Biochemist: The target is UPF0102 protein A2918_03765, from Candidatus Yanofskybacteria.

Target sequence: MKNHNYIDFGSFAEGLAEEFLKKRGYKILGRNYRKPWGEVDIIAEKEGIIIFVEVKASDSPAPKGFEPEKRVNDNKIKRIKRAAQTYIQQNNLDNRSWQIDIIAIELNKDRGVAKITHFKNVGV

Starting minibinder: MSKLEQMLAARDAFRRLLEAGQFKPVEEAEEAKERPGVDSVEELEPNEEMSPEDRRAALIFRAFVAANQ

Computed backbone of the complex, before any changes:
Amino acid sequence: MKNHNYIDFGSFAEGLAEEFLKKRGYKILGRNYRKPWGEVDIIAEKEGIIIFVEVKASDSPAPKGFEPEKRVNDNKIKRIKRAAQTYIQQNNLDNRSWQIDIIAIELNKDRGVAKITHFKNVGV
Amino acid sequence: MSKLEQMLAARDAFRRLLEAGQFKPVEEAEEAKERPGVDSVEELEPNEEMSPEDRRAALIFRAFVAANQ
């Protein structure tokens, strides 16, 4: 099946995260950076720091104690770290500060609103 | 209008709403403030004071979000 209906929602959420980052002064360096050993949704830069962003989307508000960032497990963080290190090496950025961020997007389809939460420097 | 075209229109609507300041900071609960790394929480605030252009953008965004099932 060549139809990629399932990734359309993920692509939408990544697009929202990108617009959110641009509005906050981030420069977008890359999207969908993928290697066999890991992947990064968005690569950005602000104030000399390279930011590797994981985007998490849900179609309902999270209950207290079930915040979206808690759904990013250690294995996912390791995969992002591996891809980030590859990107850093391949682009000669070894002496730049870098970090991993999560952008959580909670869409409320009943109200037609979005809640956007930016978690900086996770998984260190 | 195709699914892709609808998605791109909704993304553009989101961008317009962001630029128009229609996403406002949400005061975090004290528990969230105690969590390391939280930088910001912003939410689209539907309101009646939107310009006609912003209201149209909000309708496009909401329609796509509601239909994405």

Structural biologist: Every structure and binding outcome here is a prediction from a modeled interface, not a measurement.

Biochemist: What happens with S40N and E43D together, in the binder's second strand?

Structural biologist: S40 hydrogen-bonds to target R24 and pairs backbones with target H118, while E43 only grazes target V113 and A114. The variant is predicted to bind worse, so the parent sequence stays. It has no reliable modeled placement, and neither mutation can be blamed separately.

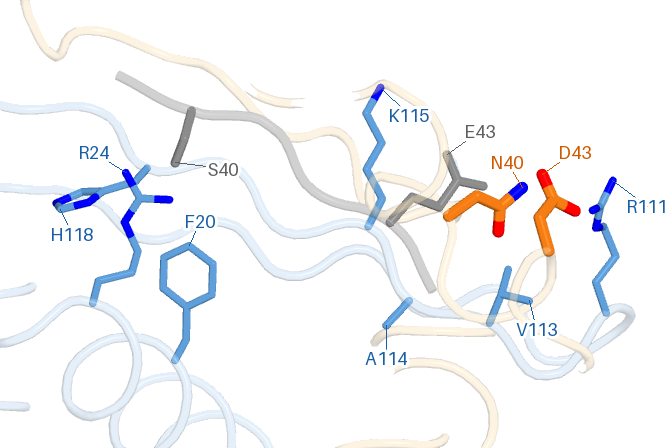
S40N and E43D near target R24, V113, A114 and H118, with old side chains gray, new ones orange and target residues blue. Here and below, any dashes link polar atoms that lie close in one sampled model; the text counts only contacts that most of the models share.

Biochemist: And R62L, in the third helix?

Structural biologist: R62 rests against target G112. Leucine is disfavored by the calculation and is dropped. Its contacts are uncertain, but a long, polar side chain may suit the exposed backbone of a glycine better than a branched hydrocarbon does.

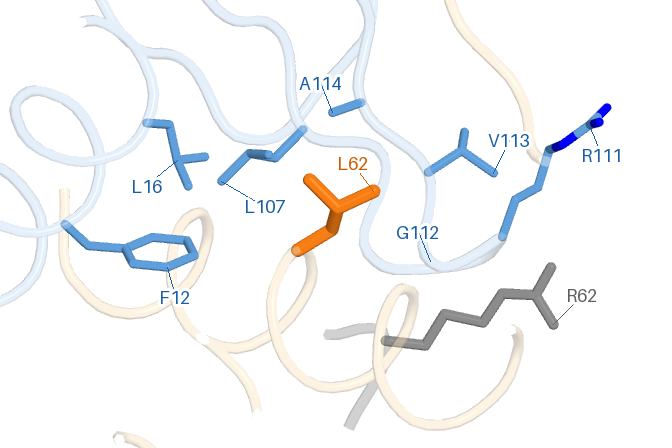
R62L near target R111, G112 and V113.

Biochemist: What about D39E, in the second strand?

Structural biologist: D39 forms salt bridges with target R24 and K120 and a backbone hydrogen bond with H118. The mutation is computed to be favorable and enters the parent sequence. E39 keeps the backbone bond and lies against H118 and K120, though both salt bridges go, as do contacts from binder E42 to target F20 and binder V65 to target K109. The extra reach may improve the fit, but the contacts don't clearly explain the gain.

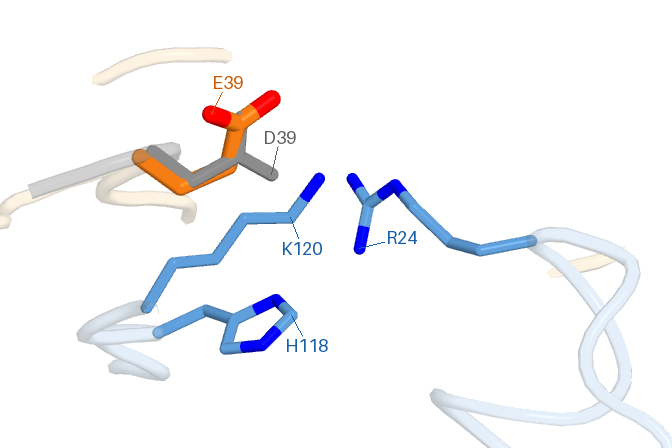
D39E with target R24, H118 and K120.

Biochemist: How do the loop mutations R35M and L44M fare together?

Structural biologist: R35 touches target E67 and makes a salt bridge with E69; binder L44 pairs backbones with target A114. This is a much poorer predicted binder, and it is set aside. No dependable complex emerges. Losing the charge pair could matter, but the two effects aren't separated.

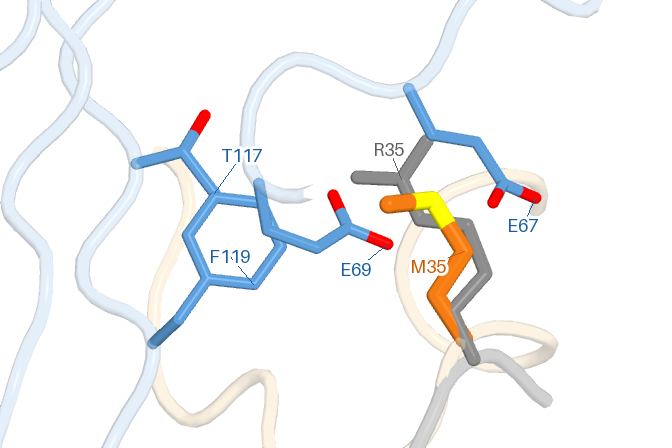
R35M with target E67, E69, T117 and F119.

Biochemist: What does A10W do in the first helix?

Structural biologist: A10 sits against target F12. Tryptophan is predicted to be very harmful, so alanine stays. The variant can't be placed with confidence; probably a spot that fits a methyl group has no room for an indole ring.

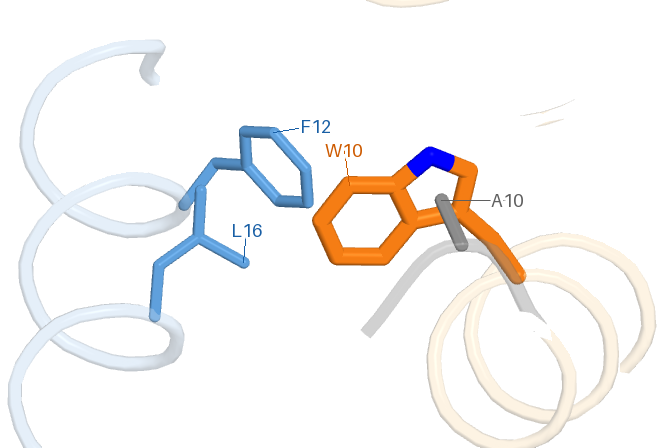
A10W beside target F12 and L16.

Biochemist: And L18K, farther along that helix?

Structural biologist: L18 contacts target E19, F20 and K23. The calculation strongly disfavors lysine, and it isn't kept. There is no trustworthy new geometry, but it would plausibly put a positive charge against the F20 ring and near the positive K23.

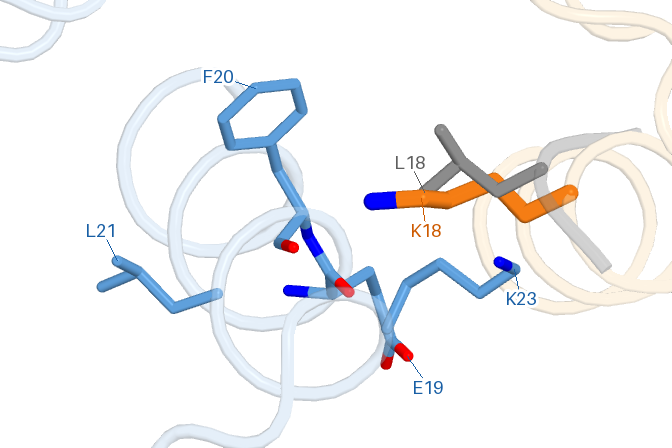
L18K near target E19, F20 and K23.

Biochemist: What about S2T with L44Q, both in loops?

Structural biologist: S2 has no lasting target contact, and L44 has its backbone bond to target A114. The pair is predicted to bind better and becomes the parent sequence. Neither new residue holds a contact. Elsewhere, binder E39 gains a salt bridge to target R24, binder S40 a hydrogen bond to target T117, and binder V41 a backbone bond to target I116. Packing is lost between binder L18 and target F20, and between binder E39 and target H118 and K120. The strand may settle differently, though neither mutation alone can take the credit.

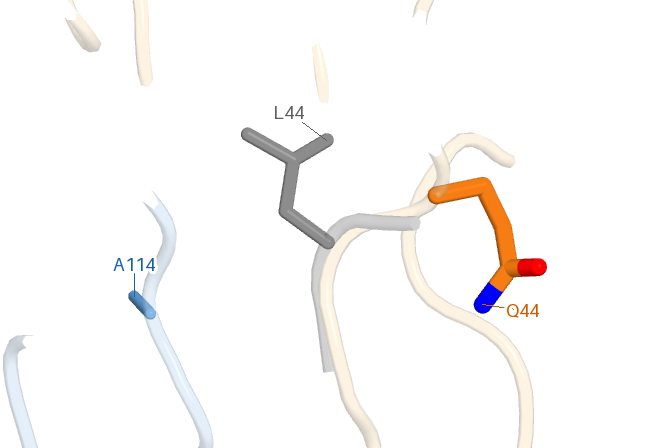
L44Q with target A114.

Biochemist: How does L18Q compare?

Structural biologist: L18 now touches target E19 and K23. Glutamine is predicted to be harmless but no better, so leucine remains. Q18 keeps the K23 contact and hydrogen-bonds to target R24 and the backbone of target E19, while binder E42 loses a salt bridge to target R111. Since a neutral polar group is tolerated, lysine's trouble probably comes from its charge.

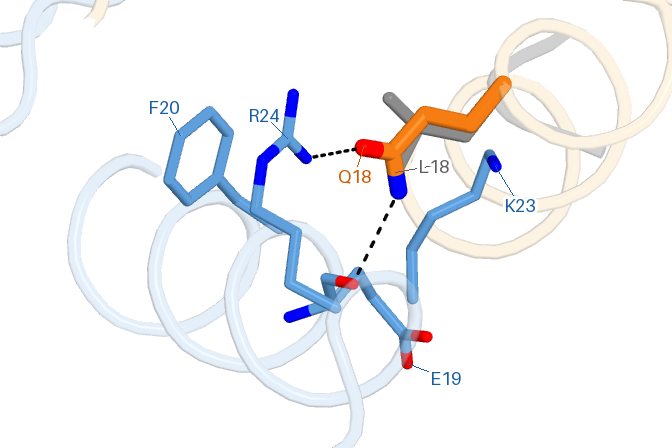
L18Q among target E19, F20, K23 and R24.

Biochemist: What happens on restoring aspartate with E39D?

Structural biologist: E39 has the salt bridge to target R24 and the backbone bond to H118. The reversal is computed to be unfavorable, and glutamate stays. D39 makes both interactions, so the local contacts don't explain the result. Farther away, binder R11 loses its packing against target E19 and moves away from target K22.

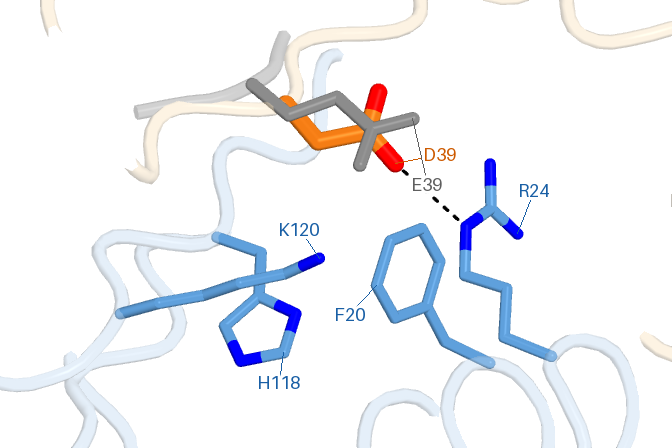
E39D with target F20, R24, H118 and K120.

Biochemist: And R15Y with F64N?

Structural biologist: R15, in the first helix, leans on target E19, and F64, in the third, on target F12. The variant is predicted to bind far worse and is discarded. Its position on the target is unresolved. Asparagine may give up aromatic packing, and tyrosine removes a positive charge near a glutamate; either or both could be responsible.

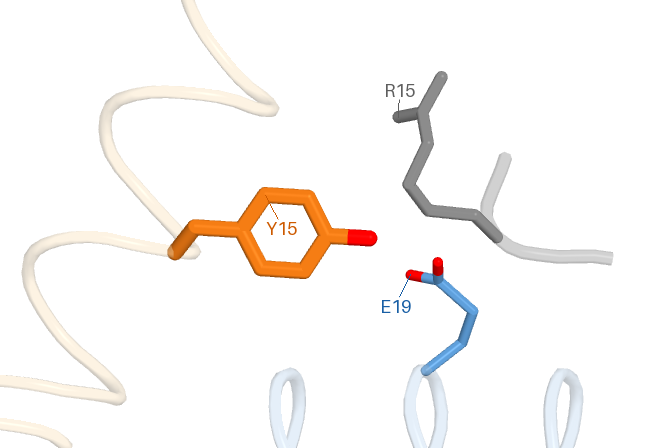
R15Y beside target E19.

Biochemist: What does S40V do in the second strand?

Structural biologist: S40 touches and hydrogen-bonds to target T117. Valine is favored by the calculation and is carried forward. It gives up the hydrogen bond but fits against target K115 and T117, and binder L18 regains target F20. A beta-branched side chain suits a strand, and it probably covers the nonpolar parts of those neighbors better than serine.

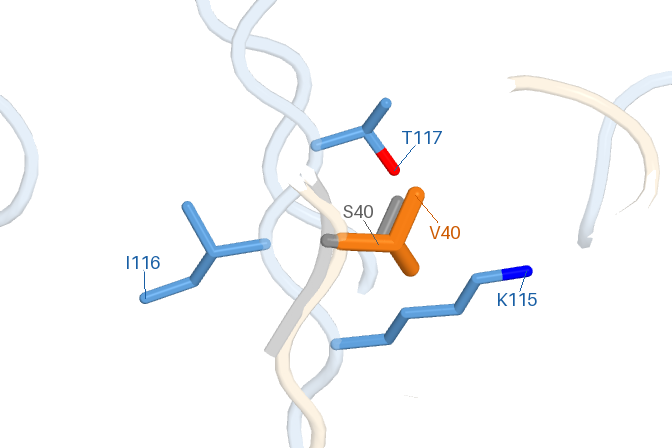
S40V with target K115, I116 and T117.

Biochemist: What about E19K in the binder's first helix?

Structural biologist: Binder E19 only brushes target K23. Predicted binding is about the same, so the parent sequence stands. Lysine also just skims K23, which suggests the position is too peripheral for its charge to matter much.

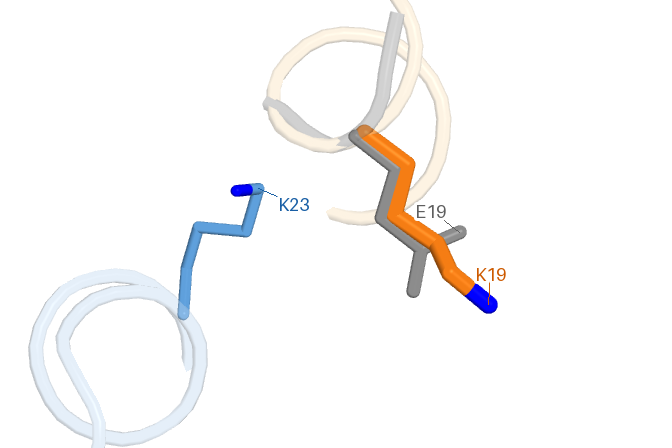
Binder mutation E19K near target K23.

Biochemist: And E43M, in the second strand?

Structural biologist: E43 now lies against target V113 and A114, bonding to the A114 backbone through both its own backbone and its side chain. Methionine gives a better predicted binder and joins the parent sequence. It keeps the packing and backbone pairing without the side-chain bond. Binder F14, E42 and E45 gain contacts with target A114, K115 and R111, respectively, and binder E31 no longer sits near the like-charged target E106. Binder F23 loses target A114, and binder R62 its hydrogen bond to target G112. A flexible nonpolar side chain likely suits this valine and alanine patch better than a carboxylate.

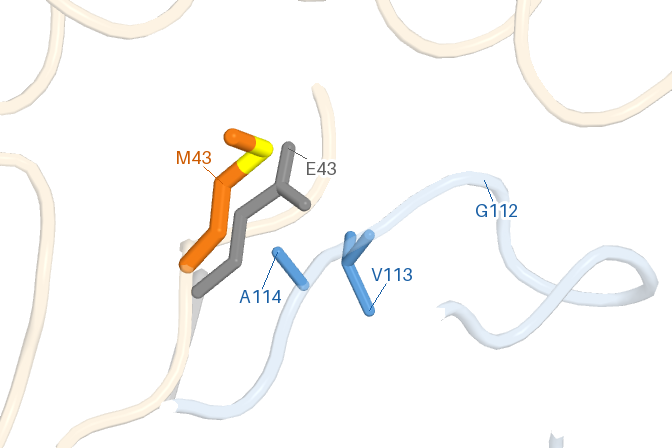
E43M with target G112, V113 and A114.

Biochemist: How does E30A fare in the second helix?

Structural biologist: E30 makes no persistent contact with the target. The mutation is computed to be neutral and isn't adopted. Alanine makes none either, as expected for a position outside the interface.

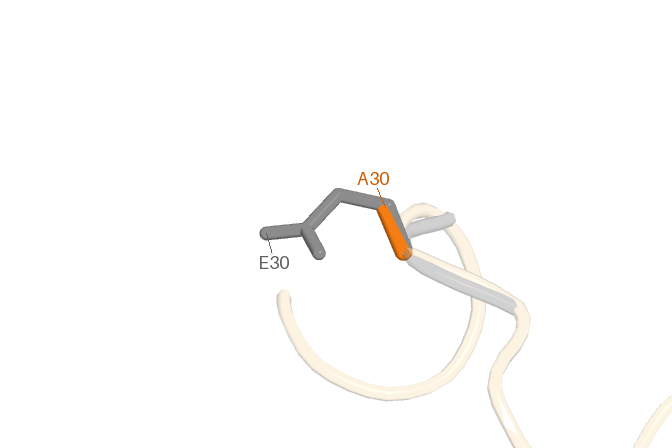
E30A on the binder.

Biochemist: What does E39D do in the present parent sequence?

Structural biologist: E39 still pairs with target R24 and the H118 backbone. This time predicted binding is essentially unchanged, and E39 is retained. D39 keeps both interactions and adds a salt bridge to target K120, which may compensate for its shorter reach. Glutamate's advantage seems to depend on the surrounding sequence.

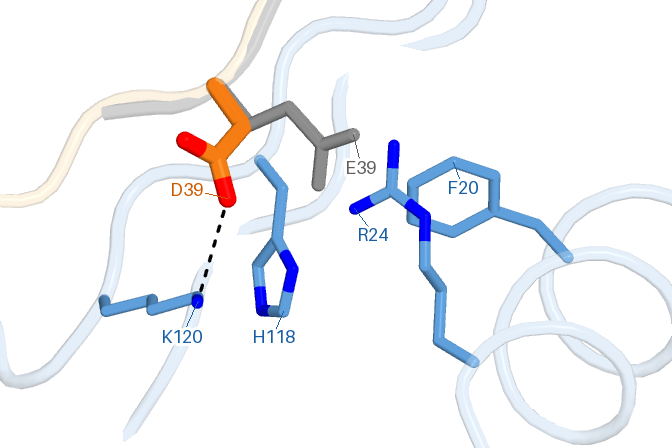
E39D near target R24, H118 and K120.

Biochemist: And K3H, early in the first helix?

Structural biologist: K3 rests on target N5 and I7. Histidine is predicted to be neither helpful nor harmful, so lysine stays. It touches the same residues, suggesting that this contact doesn't depend on lysine's charge.

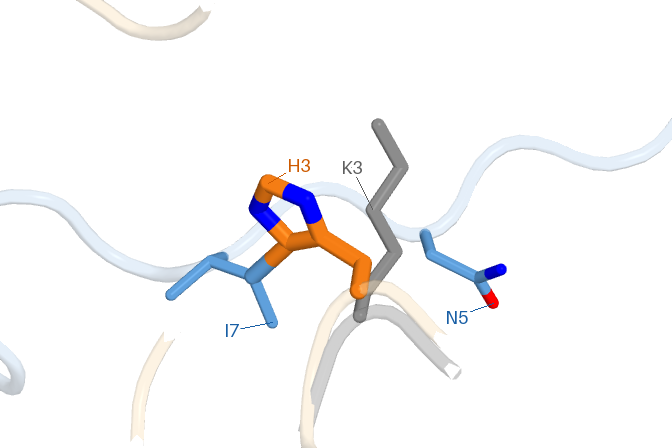
K3H with target N5 and I7.

Biochemist: Which sequence comes out best overall?

Structural biologist: The one carrying S2T, D39E, S40V, E43M and L44Q. It is predicted to bind far better than the start, with a confidently modeled interface.

Final sequence: MTKLEQMLAARDAFRRLLEAGQFKPVEEAEEAKERPGVEVVEMQEPNEEMSPEDRRAALIFRAFVAANQ

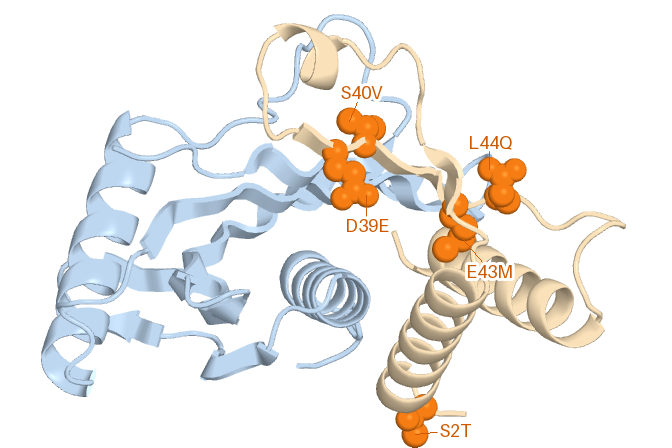
The whole final complex, with the target pale blue, the binder pale orange and side chains that differ from the start as orange spheres.

Biochemist: So what does this target want from a binder?

Structural biologist: The predictions favor a strand running alongside the target's own, with binder G37, E39, V41 and M43 pairing backbones with target K120, H118, I116 and A114. On that strand they prefer nonpolar side chains at 40 and 43, namely valine and methionine. An acid at 39 meets target R24, with glutamate matching or beating aspartate.

The helices supply a nonpolar face: binder M7, A10, F61 and F64 surround target F12, and binder F14 covers target L16, A114 and I116. Salt bridges flank it, including binder R11 with target E18 and E19. Most of these positions are never varied alone, so their roles rest on modeled contacts.

The predictions also favor keeping binder position 10 small, 18 uncharged and 62 as arginine rather than leucine. They argue against S40N with E43D, R35M with L44M, and R15Y with F64N, though only as pairs. Binder positions 3, 19 and 30 appear more forgiving.